# Side-chain replacements in a minibinder against a nucleotide-diphospho-sugar transferase domain-containing protein

Target: MFEWFQRKFSAWSPEHRRVVARFPGADGRAEPAVRPLATGMTVAFYTKDSVYEAEKNRLVRSAERLGLPVDAEAIDSTGSWVRNASMKAGVLVAMRKKHVGPMLYVDVDAVFHRDPWPALAGMDCDIGAYFEPDGHLLSGTLFINHTPAATELLQAWADACAASPDEWDQLVLERILADDAASAAPRFRLGILPVSYCWIFDKTDNALGGEVFIEHLQASREAKQKKRAFGRVGRAVRRRRDRVRVIEKILFGRVTPG

Starting minibinder: MKITRKDIEEIRDFFRKRARGGFLKVFYRNNIEPLLERLERGDLDAETVARLIEKIDRSPLAPHFRLIKAFKAFLEYVLKELR

The predicted pose of the binder on its target:
């Protein structure tokens, strides 16, 4: 019995071949969407006077060429990277009050490939997120509907982050949602976003083979890099920088230095 | 067919090791571990297993996780053996 079970589920691992999606070129102009329910706001935040301003500019440019509005809030740094990252829930509480209709949160180091709203317009949930195969929620892309429950969730998340300031805000949200879903009377309706809404060019399993809507460029690779002898950069940082150069050439027409 | 105590421990280990994210850890604690404990005690009936399969089929999260699909396949095997 165990050998049968193990054989069956060990064969579920598909042959993996990483396919790097091309960032759509200027000549690949996205078709304007006809969206009878398309009244959503993209929201993000970043720290003032920081390296994240370049990330914000790239995000905004990628949205502009698709005709998508973005509200990217500049906040003052707390002096702590952990505490700055943990302000997400509080920013989203304020954004929920500010904007009518559904919101799409993206980390400031995201870029849009394609208009995400046609698929989001029909989502019947309070919050939508991507979950990794091992069960981890990724909070870098969040669909936040305009419902009383979504507002309550954001407030609970902000309160919990304030009570646990050293805990990663993503894990706090994951715990709130996991405990709620397991409860006798769940308060929050959870939607599942496809991996194409939270795609990472050199990490995401490409077995799904779909068109990418939102790519995350993981600026945290720059923040976490240790200096190396003679100024060498880690391989993950180099891969990110190469990807960023390709995207910026398309978005801004920049020529990569030779 | 009887599922041995050794079989149950191997199945427990398989699921426990693979439930790494919060949703899968909660799923393991609330659904997998209790089912395996009832199986060990010999007090698991077909109706309980069938209801759990129906609960999984209604879950919007279940299609996303291979581990939950694996548990459903195990439940279908157990259900067939109980009938």
């Amino acid at each position: 019995m165990f050998e049968w079970f193990q054989r069956k589920f060990s064969a579920w691992s598909p042959e993996h071949r990483r396919v790097v999606a091309r960032f759509p070129g200027a000549d690949g102009r996205a078709e304007p969407a006809v969206r009878p329910l398309a009244t959503g706001m993209t929201v993000a935040f970043y720290t003032k006077d920081s390296v994240y301003e370049a990330e914000k500019n790239r995000l905004v440019r990628s949205a502009e060429r698709l005709g998508l509005p973005v509200d990217a809030e500049a906040i003052d740094s707390t002096g702590s990277w952990v505490r700055n990252a943990s302000m997400k829930a509080g920013v989203l509480v304020a954004m929920r009050k500010k904007h009518v209709g559904p919101m799409l949160y993206v980390d400031v180091d995201a870029v849009f490939h394609r208009d995400p709203w046609p698929a989001l317009a029909g989502m019947d949930c309070d919050i939508g997120a991507y979950f990794e195969p091992d069960g981890h929620l990724l909070s870098g892309t969040l669909f936040i509907n305009h419902t009383p429950a979504a507002t309550e969730l954001l407030q609970a998340w902000a309160d919990a982050c304030a009570a646990s300031p050293d805990e990663w805000d993503q894990l706090v949200l994951e715990r709130i949602l996991a405990d709620d879903a397991a409860s006798a009377a769940p308060r929050f309706r959870l939607g599942i976003l496809p991996v194409s809404y939270c795609w990472i060019f050199d990490k995401t399993d490409n077995a799904l083979g779909g068109e990418v809507f939102i790519e995350h460029l993981q600026a945290s690779r720059e923040a976490k890099q240790k200096k190396r002898a003679f100024g060498r950069v880690g391989r993950a940082v180099r891969r990110r920088r190469d990807r960023v150069r390709v995207i910026e050439k398309i978005l801004f027409g920049r020529v990569t230095p030779g | 067919m009887k599922i041995t105590r050794k079989d149950i421990e191997e199945i427990r280990d398989f699921f426990r090791k693979r439930a790494r994210g919060g949703f899968l850890k909660v799923f393991y604690r609330n659904n997998i571990e209790p089912l395996l404990e009832r199986l060990e005690r010999g007090d698991l009936d077909a109706e309980t297993v069938a209801r759990l399969i129906e609960k999984i089929d209604r879950s919007p999260l279940a299609p996303h996780f291979r581990l939950i699909k694996a548990f459903k396949a195990f439940l279908e095997y157990v259900l067939k053996e109980l009938r």

Every structure and effect on binding described here came from a computer prediction, and none was measured.

## Aspartate in place of Glu10, alanine in place of Val26

Predicted binding dropped with aspartate in place of Glu10 and alanine in place of Val26, so the starting binder remained the template, the best design so far. Glu10, in the binder's first helix, had rested against the target's Phe2, while Val26, in the second, grazed the target's Ala178 and Ala182. The variant could not be placed reliably, and neither shortened side chain could be blamed individually.

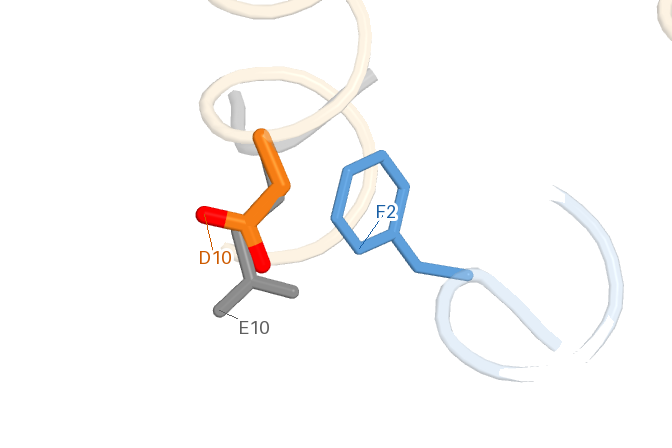
Aspartate in place of Glu10 beside the target's Phe2, with the old side chain gray, the new one orange and target residues blue. In every panel, a dashed line is a polar contact in that particular model; the text counts only contacts that most of the models share.

## Lysine in place of Leu24

With lysine in place of Leu24, the model indicated severely impaired binding, and the replacement was discarded. Leu24, in the second helix, had lain against the target's loop at Asp134 and Gly135; with lysine, no dependable binding mode emerged. Despite the nearby aspartate, this spot probably needed a nonpolar side chain to cover the loop.

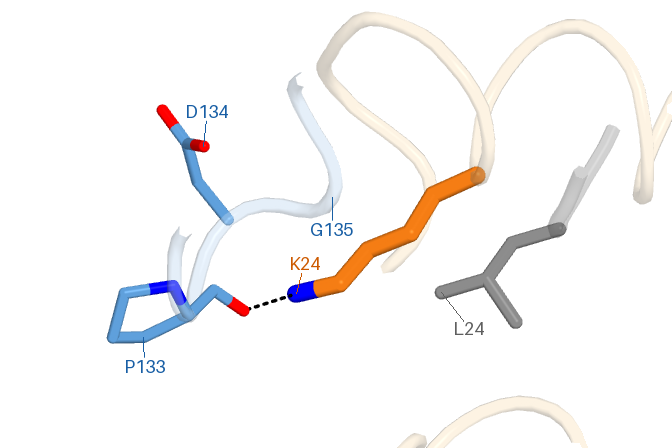
Lysine in place of Leu24, with the target's Pro133, Asp134 and Gly135.

## Glutamine in place of Ala70

Predicted affinity stayed about the same with glutamine in place of Ala70, and the template stood. From the fourth helix, glutamine kept alanine's contact with the target's Phe9 and also reached its Trp12, while the binder's Phe74 lost the target's Met1. There was apparently room for a longer polar group, but no net benefit.

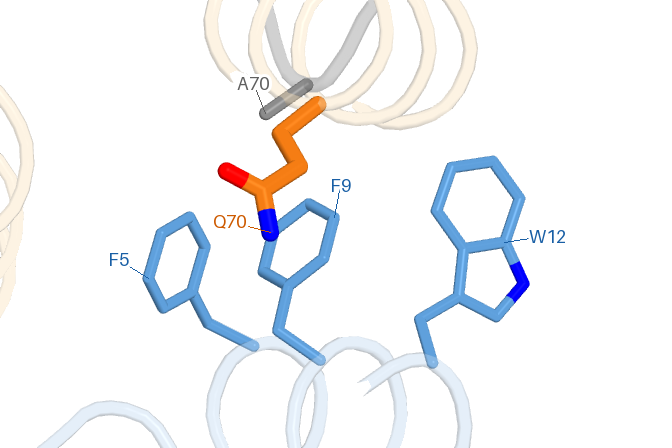
Glutamine in place of Ala70, with the target's Phe5, Phe9 and Trp12.

## Histidine in place of Asn30

The variant with histidine in place of Asn30 was expected to bind about as tightly as the template, and was not kept. Asparagine, in the second helix, had only brushed the target's Ala182. The ring settled against it more fully, but such a small patch seemingly offered little.

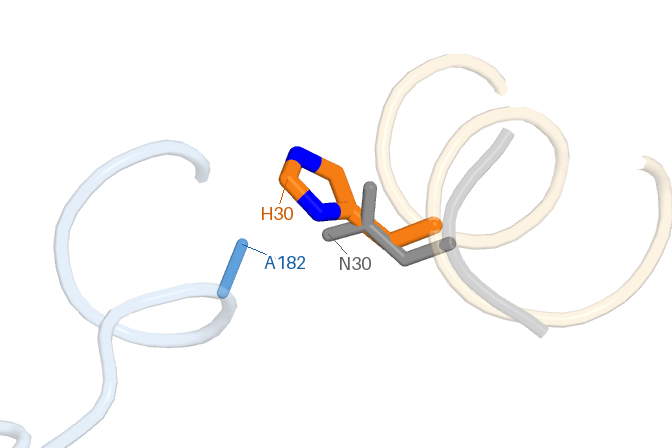
Histidine in place of Asn30, beside the target's Ala182.

## Methionine in place of Lys69, tryptophan in place of Tyr77

Modelled binding rose with methionine in place of Lys69 and tryptophan in place of Tyr77, making this the template. Both sat in the fourth helix. Lysine had skimmed the target's Phe9, and methionine found no lasting partner. Tyrosine had contacted the target's Met1 and Trp4, whereas tryptophan met its Phe2 and Trp4. The binder's Glu10 also gained a hydrogen bond to the backbone of the target's Met1. A broader ring plausibly suited these aromatic neighbors, though neither replacement was tested alone.

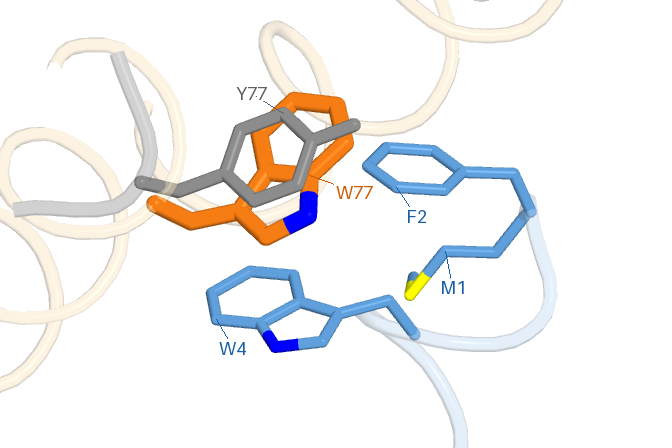
Tryptophan in place of Tyr77, with the target's Met1, Phe2 and Trp4.

## Glutamate in place of Lys6, lysine in place of Glu10, isoleucine in place of Trp77

The model showed essentially unaltered binding for glutamate in place of Lys6, lysine in place of Glu10 and isoleucine in place of Trp77, so none was adopted. Position 6, in the first helix, stayed off the interface. Lys10 gave up glutamate's hydrogen bond and leaned on the target's Phe2, while Ile77 contacted the target's Met1 and Trp4. In this combination, at least, position 77 did not need a ring.

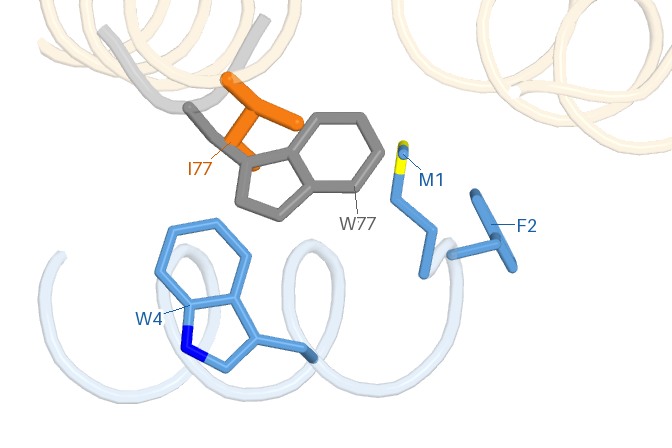
Isoleucine in place of Trp77, with the target's Met1, Phe2 and Trp4.

## Valine in place of Leu61

Predicted affinity went up with valine in place of Leu61, and the replacement entered the template. This loop position contacted the target's strand residues Leu190 and Ile192 both before and after. The binder's Phe65 now reached Ile192 too, and its Arg66 gained a hydrogen bond to the backbone of the target's Ala11. The shorter side chain may have let the loop sit more snugly on this hydrophobic patch.

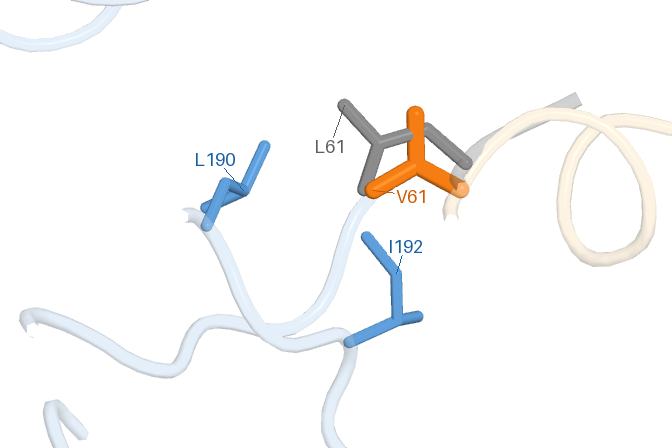
Valine in place of Leu61, against the target's Leu190 and Ile192.

## Proline in place of Gly21, glutamate in place of Val26

With proline in place of Gly21 and glutamate in place of Val26, much weaker binding was expected, and both were rejected. Gly21, in a loop, had made a backbone-to-backbone hydrogen bond with the target's Asp134, and Val26 had rested on the target's Ala178. The variant had no trustworthy pose. Proline lacks an amide hydrogen and restricts the backbone, while glutamate brought charge toward a nonpolar contact; either could have done the damage.

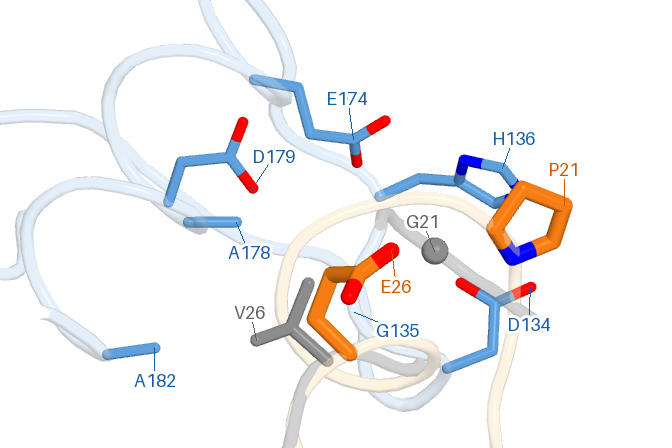
Proline in place of Gly21 and glutamate in place of Val26, laid onto the template's pose near the target's Asp134, Glu174 and Ala178.

## Alanine in place of Leu24

Computed binding fell steeply with alanine in place of Leu24, and leucine stayed. Alanine lost hold of the target's Asp134 and Gly135, and the binder's Arg20 lost its backbone hydrogen bond to that aspartate. Together with the lysine result, this suggested that the site needed both bulk and nonpolar character.

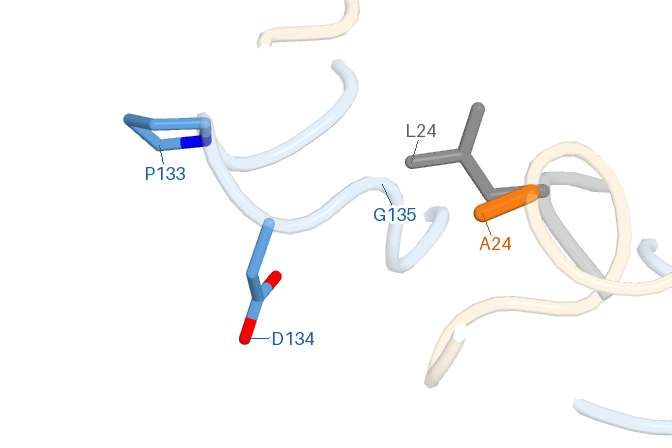
Alanine in place of Leu24, with the target's Pro133, Asp134 and Gly135.

## Alanine in place of Phe15, leucine in place of Ala19, tyrosine in place of His64

The model gave greatly impaired binding for alanine in place of Phe15, leucine in place of Ala19 and tyrosine in place of His64, leaving the template unchanged. Position 15, in the first helix, lost the target's Phe5. In the loops, position 19 lost its glancing contact with the target's Asp134, while tyrosine, like histidine, touched the target's Ile192. The whole binder shifted. Removing the Phe15 ring was a plausible cause, though not an isolated one.

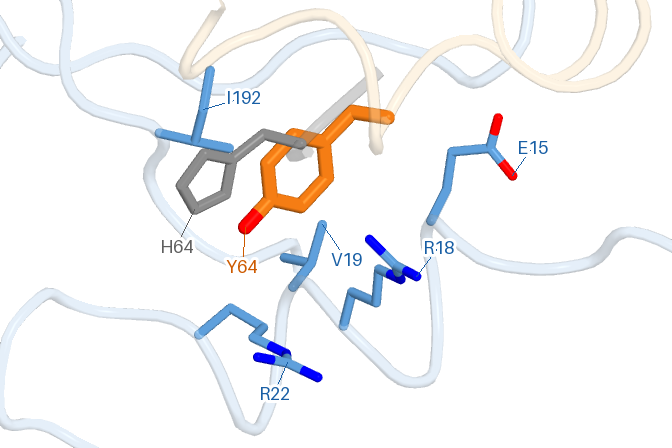
Tyrosine in place of His64, with the target's Glu15, Arg18, Val19, Arg22 and Ile192.

## Proline in place of Arg66

Predicted affinity went down with proline in place of Arg66, which was not retained. Arginine, early in the fourth helix, had hydrogen-bonded to the backbone of the target's Ala11 and Trp12. Proline still touched Trp12 but made neither bond, and the binder's Ala70 lost its contact with that tryptophan. The lost bonds need not have been the cause, since proline's rigid ring may have altered how the helix sat.

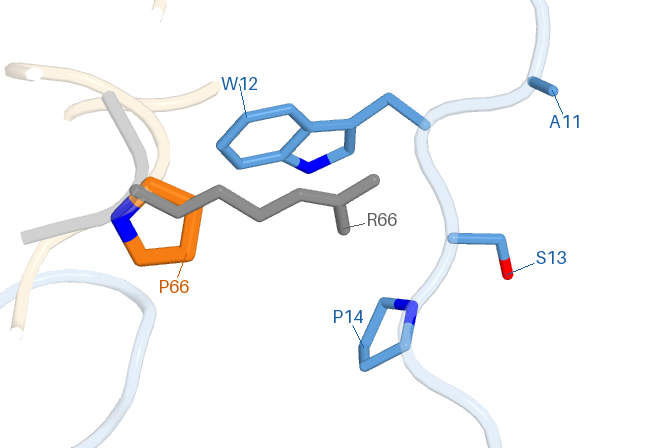
Proline in place of Arg66, with the target's Ala11, Trp12, Ser13 and Pro14.

## Leucine in place of Ile11, proline in place of Ala73

Leucine in place of Ile11 with proline in place of Ala73 was expected to bind more weakly, and the pair was set aside. Leu11, in the first helix, kept the target's Phe5 and added its Phe2. Ala73 had lightly touched the target's Trp4, Lys8 and Phe9; proline pressed on Trp4, which the binder's Trp77 lost. Proline interrupts a helix's hydrogen bonding, making it the likelier culprit in the middle of the fourth helix.

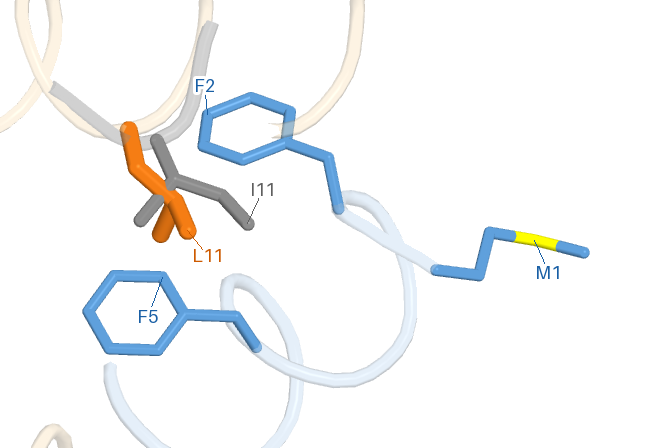
Leucine in place of Ile11, with the target's Met1, Phe2 and Phe5.

## Glutamate in place of Phe15, glycine in place of Val26, tyrosine in place of Arg66

Modelled binding declined with glutamate in place of Phe15, glycine in place of Val26 and tyrosine in place of Arg66, so the template held. Glu15 lost the target's Phe5, and Gly26 scarcely reached its Ala178. Tyr66 lay against the target's Trp12 and Pro133 without arginine's hydrogen bonds. The effects could not be separated, but losing Phe15 or Val26 had again accompanied a poorer prediction.

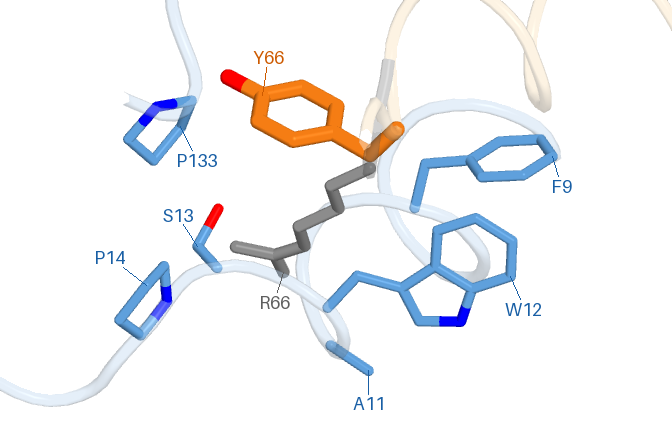
Tyrosine in place of Arg66, with target residues including Phe9, Trp12 and Pro133.

## Leucine in place of Ile11, isoleucine in place of Phe23, alanine in place of Arg66

The model pointed to improved binding for leucine in place of Ile11, isoleucine in place of Phe23 and alanine in place of Arg66, and all were carried forward. Position 11 stayed on the target's Phe5. Ile23, in the second helix, kept the target's Phe131 and Ala178 but gave up its Ala181 and Leu190. Ala66 nestled against the target's Phe9, Trp12 and Ser13, and the binder's Met69 now reached Trp12.

Arginine's hydrogen bonds were therefore dispensable here. A small, helix-favoring residue may have allowed a closer approach than proline or tyrosine, although no single replacement could be credited.

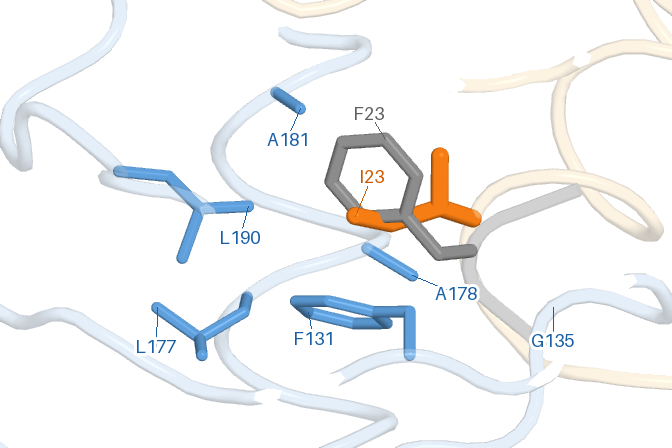
Isoleucine in place of Phe23, with target residues including Phe131, Ala178, Ala181 and Leu190.

## Tryptophan in place of Phe71

Predicted affinity held roughly level with tryptophan in place of Phe71, and phenylalanine remained. Either ring, in the fourth helix, made only marginal contact with the target's Phe5, so the added bulk presumably had little to engage.

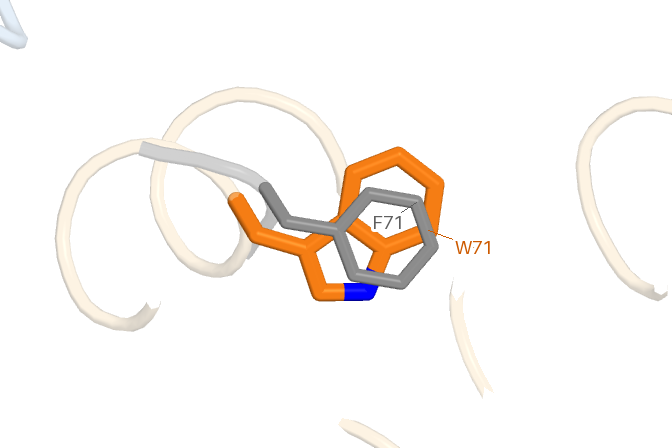
Tryptophan in place of Phe71, with no target residue close enough to be drawn.

## Aspartate in place of Ala73

The variant with aspartate in place of Ala73 was expected to bind more tightly, and became the template. Aspartate kept alanine's contact with the target's Lys8 and added a hydrogen bond to its Trp12. The binder's Asp7 also gained one to the backbone of the target's Phe2. A carboxylate probably suited a site with an indole NH to pair with and a positive charge nearby.

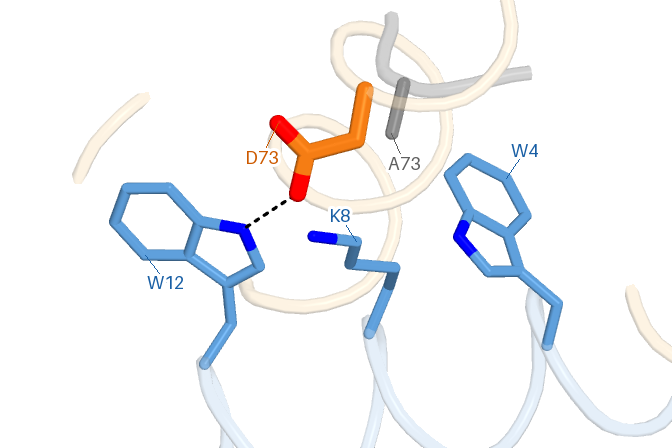
Aspartate in place of Ala73, with the target's Trp4, Lys8 and Trp12.

## The final design

That design was the best overall, with far stronger predicted binding than the starting binder and a confidently modelled interface. It carried Leu11, Ile23, Val61, Ala66, Met69, Asp73 and Trp77.

Final sequence: MKITRKDIEELRDFFRKRARGGILKVFYRNNIEPLLERLERGDLDAETVARLIEKIDRSPVAPHFALIMAFKDFLEWVLKELR

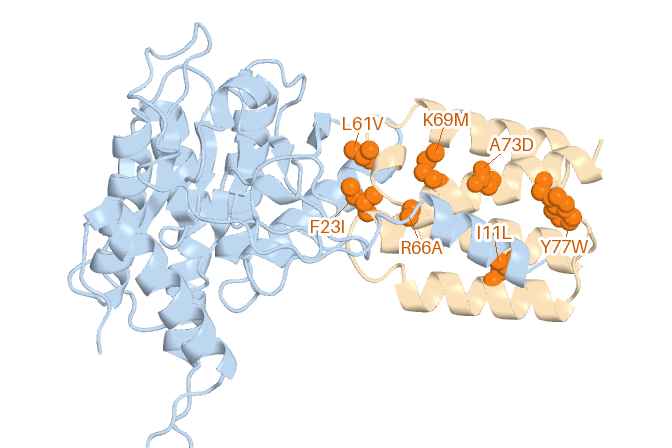
The final complex, with the target pale blue, the binder pale orange and side chains differing from the start as orange spheres.

## What the target wanted from a binder

Along the target's aromatic N-terminal segment, from Met1 to Trp12, the predictions favored hydrophobic cover from the binder's Leu11, Phe14, Phe15, Phe74 and a large nonpolar residue at 77. Aspartate at 73 supplied a useful polar partner, and alanine at 66 belonged to the best combination.

On the target's other patch, they favored leucine at binder position 24 against Asp134 and Gly135, and compact valine at 61 against Leu190 and Ile192. The binder's Ile23 and Phe65 covered the target's Phe131, while the backbone of its Arg20, Gly21 and Gly22 loop bonded to the target's Asp134 and Glu174.

The predictions argued against lysine or alanine at binder position 24 and proline at 66. Less directly, because other replacements came along, they disfavored proline at 21 or 73 and giving up Phe15 or Val26. Larger side chains at 30, 70 and 71 brought no predicted gain.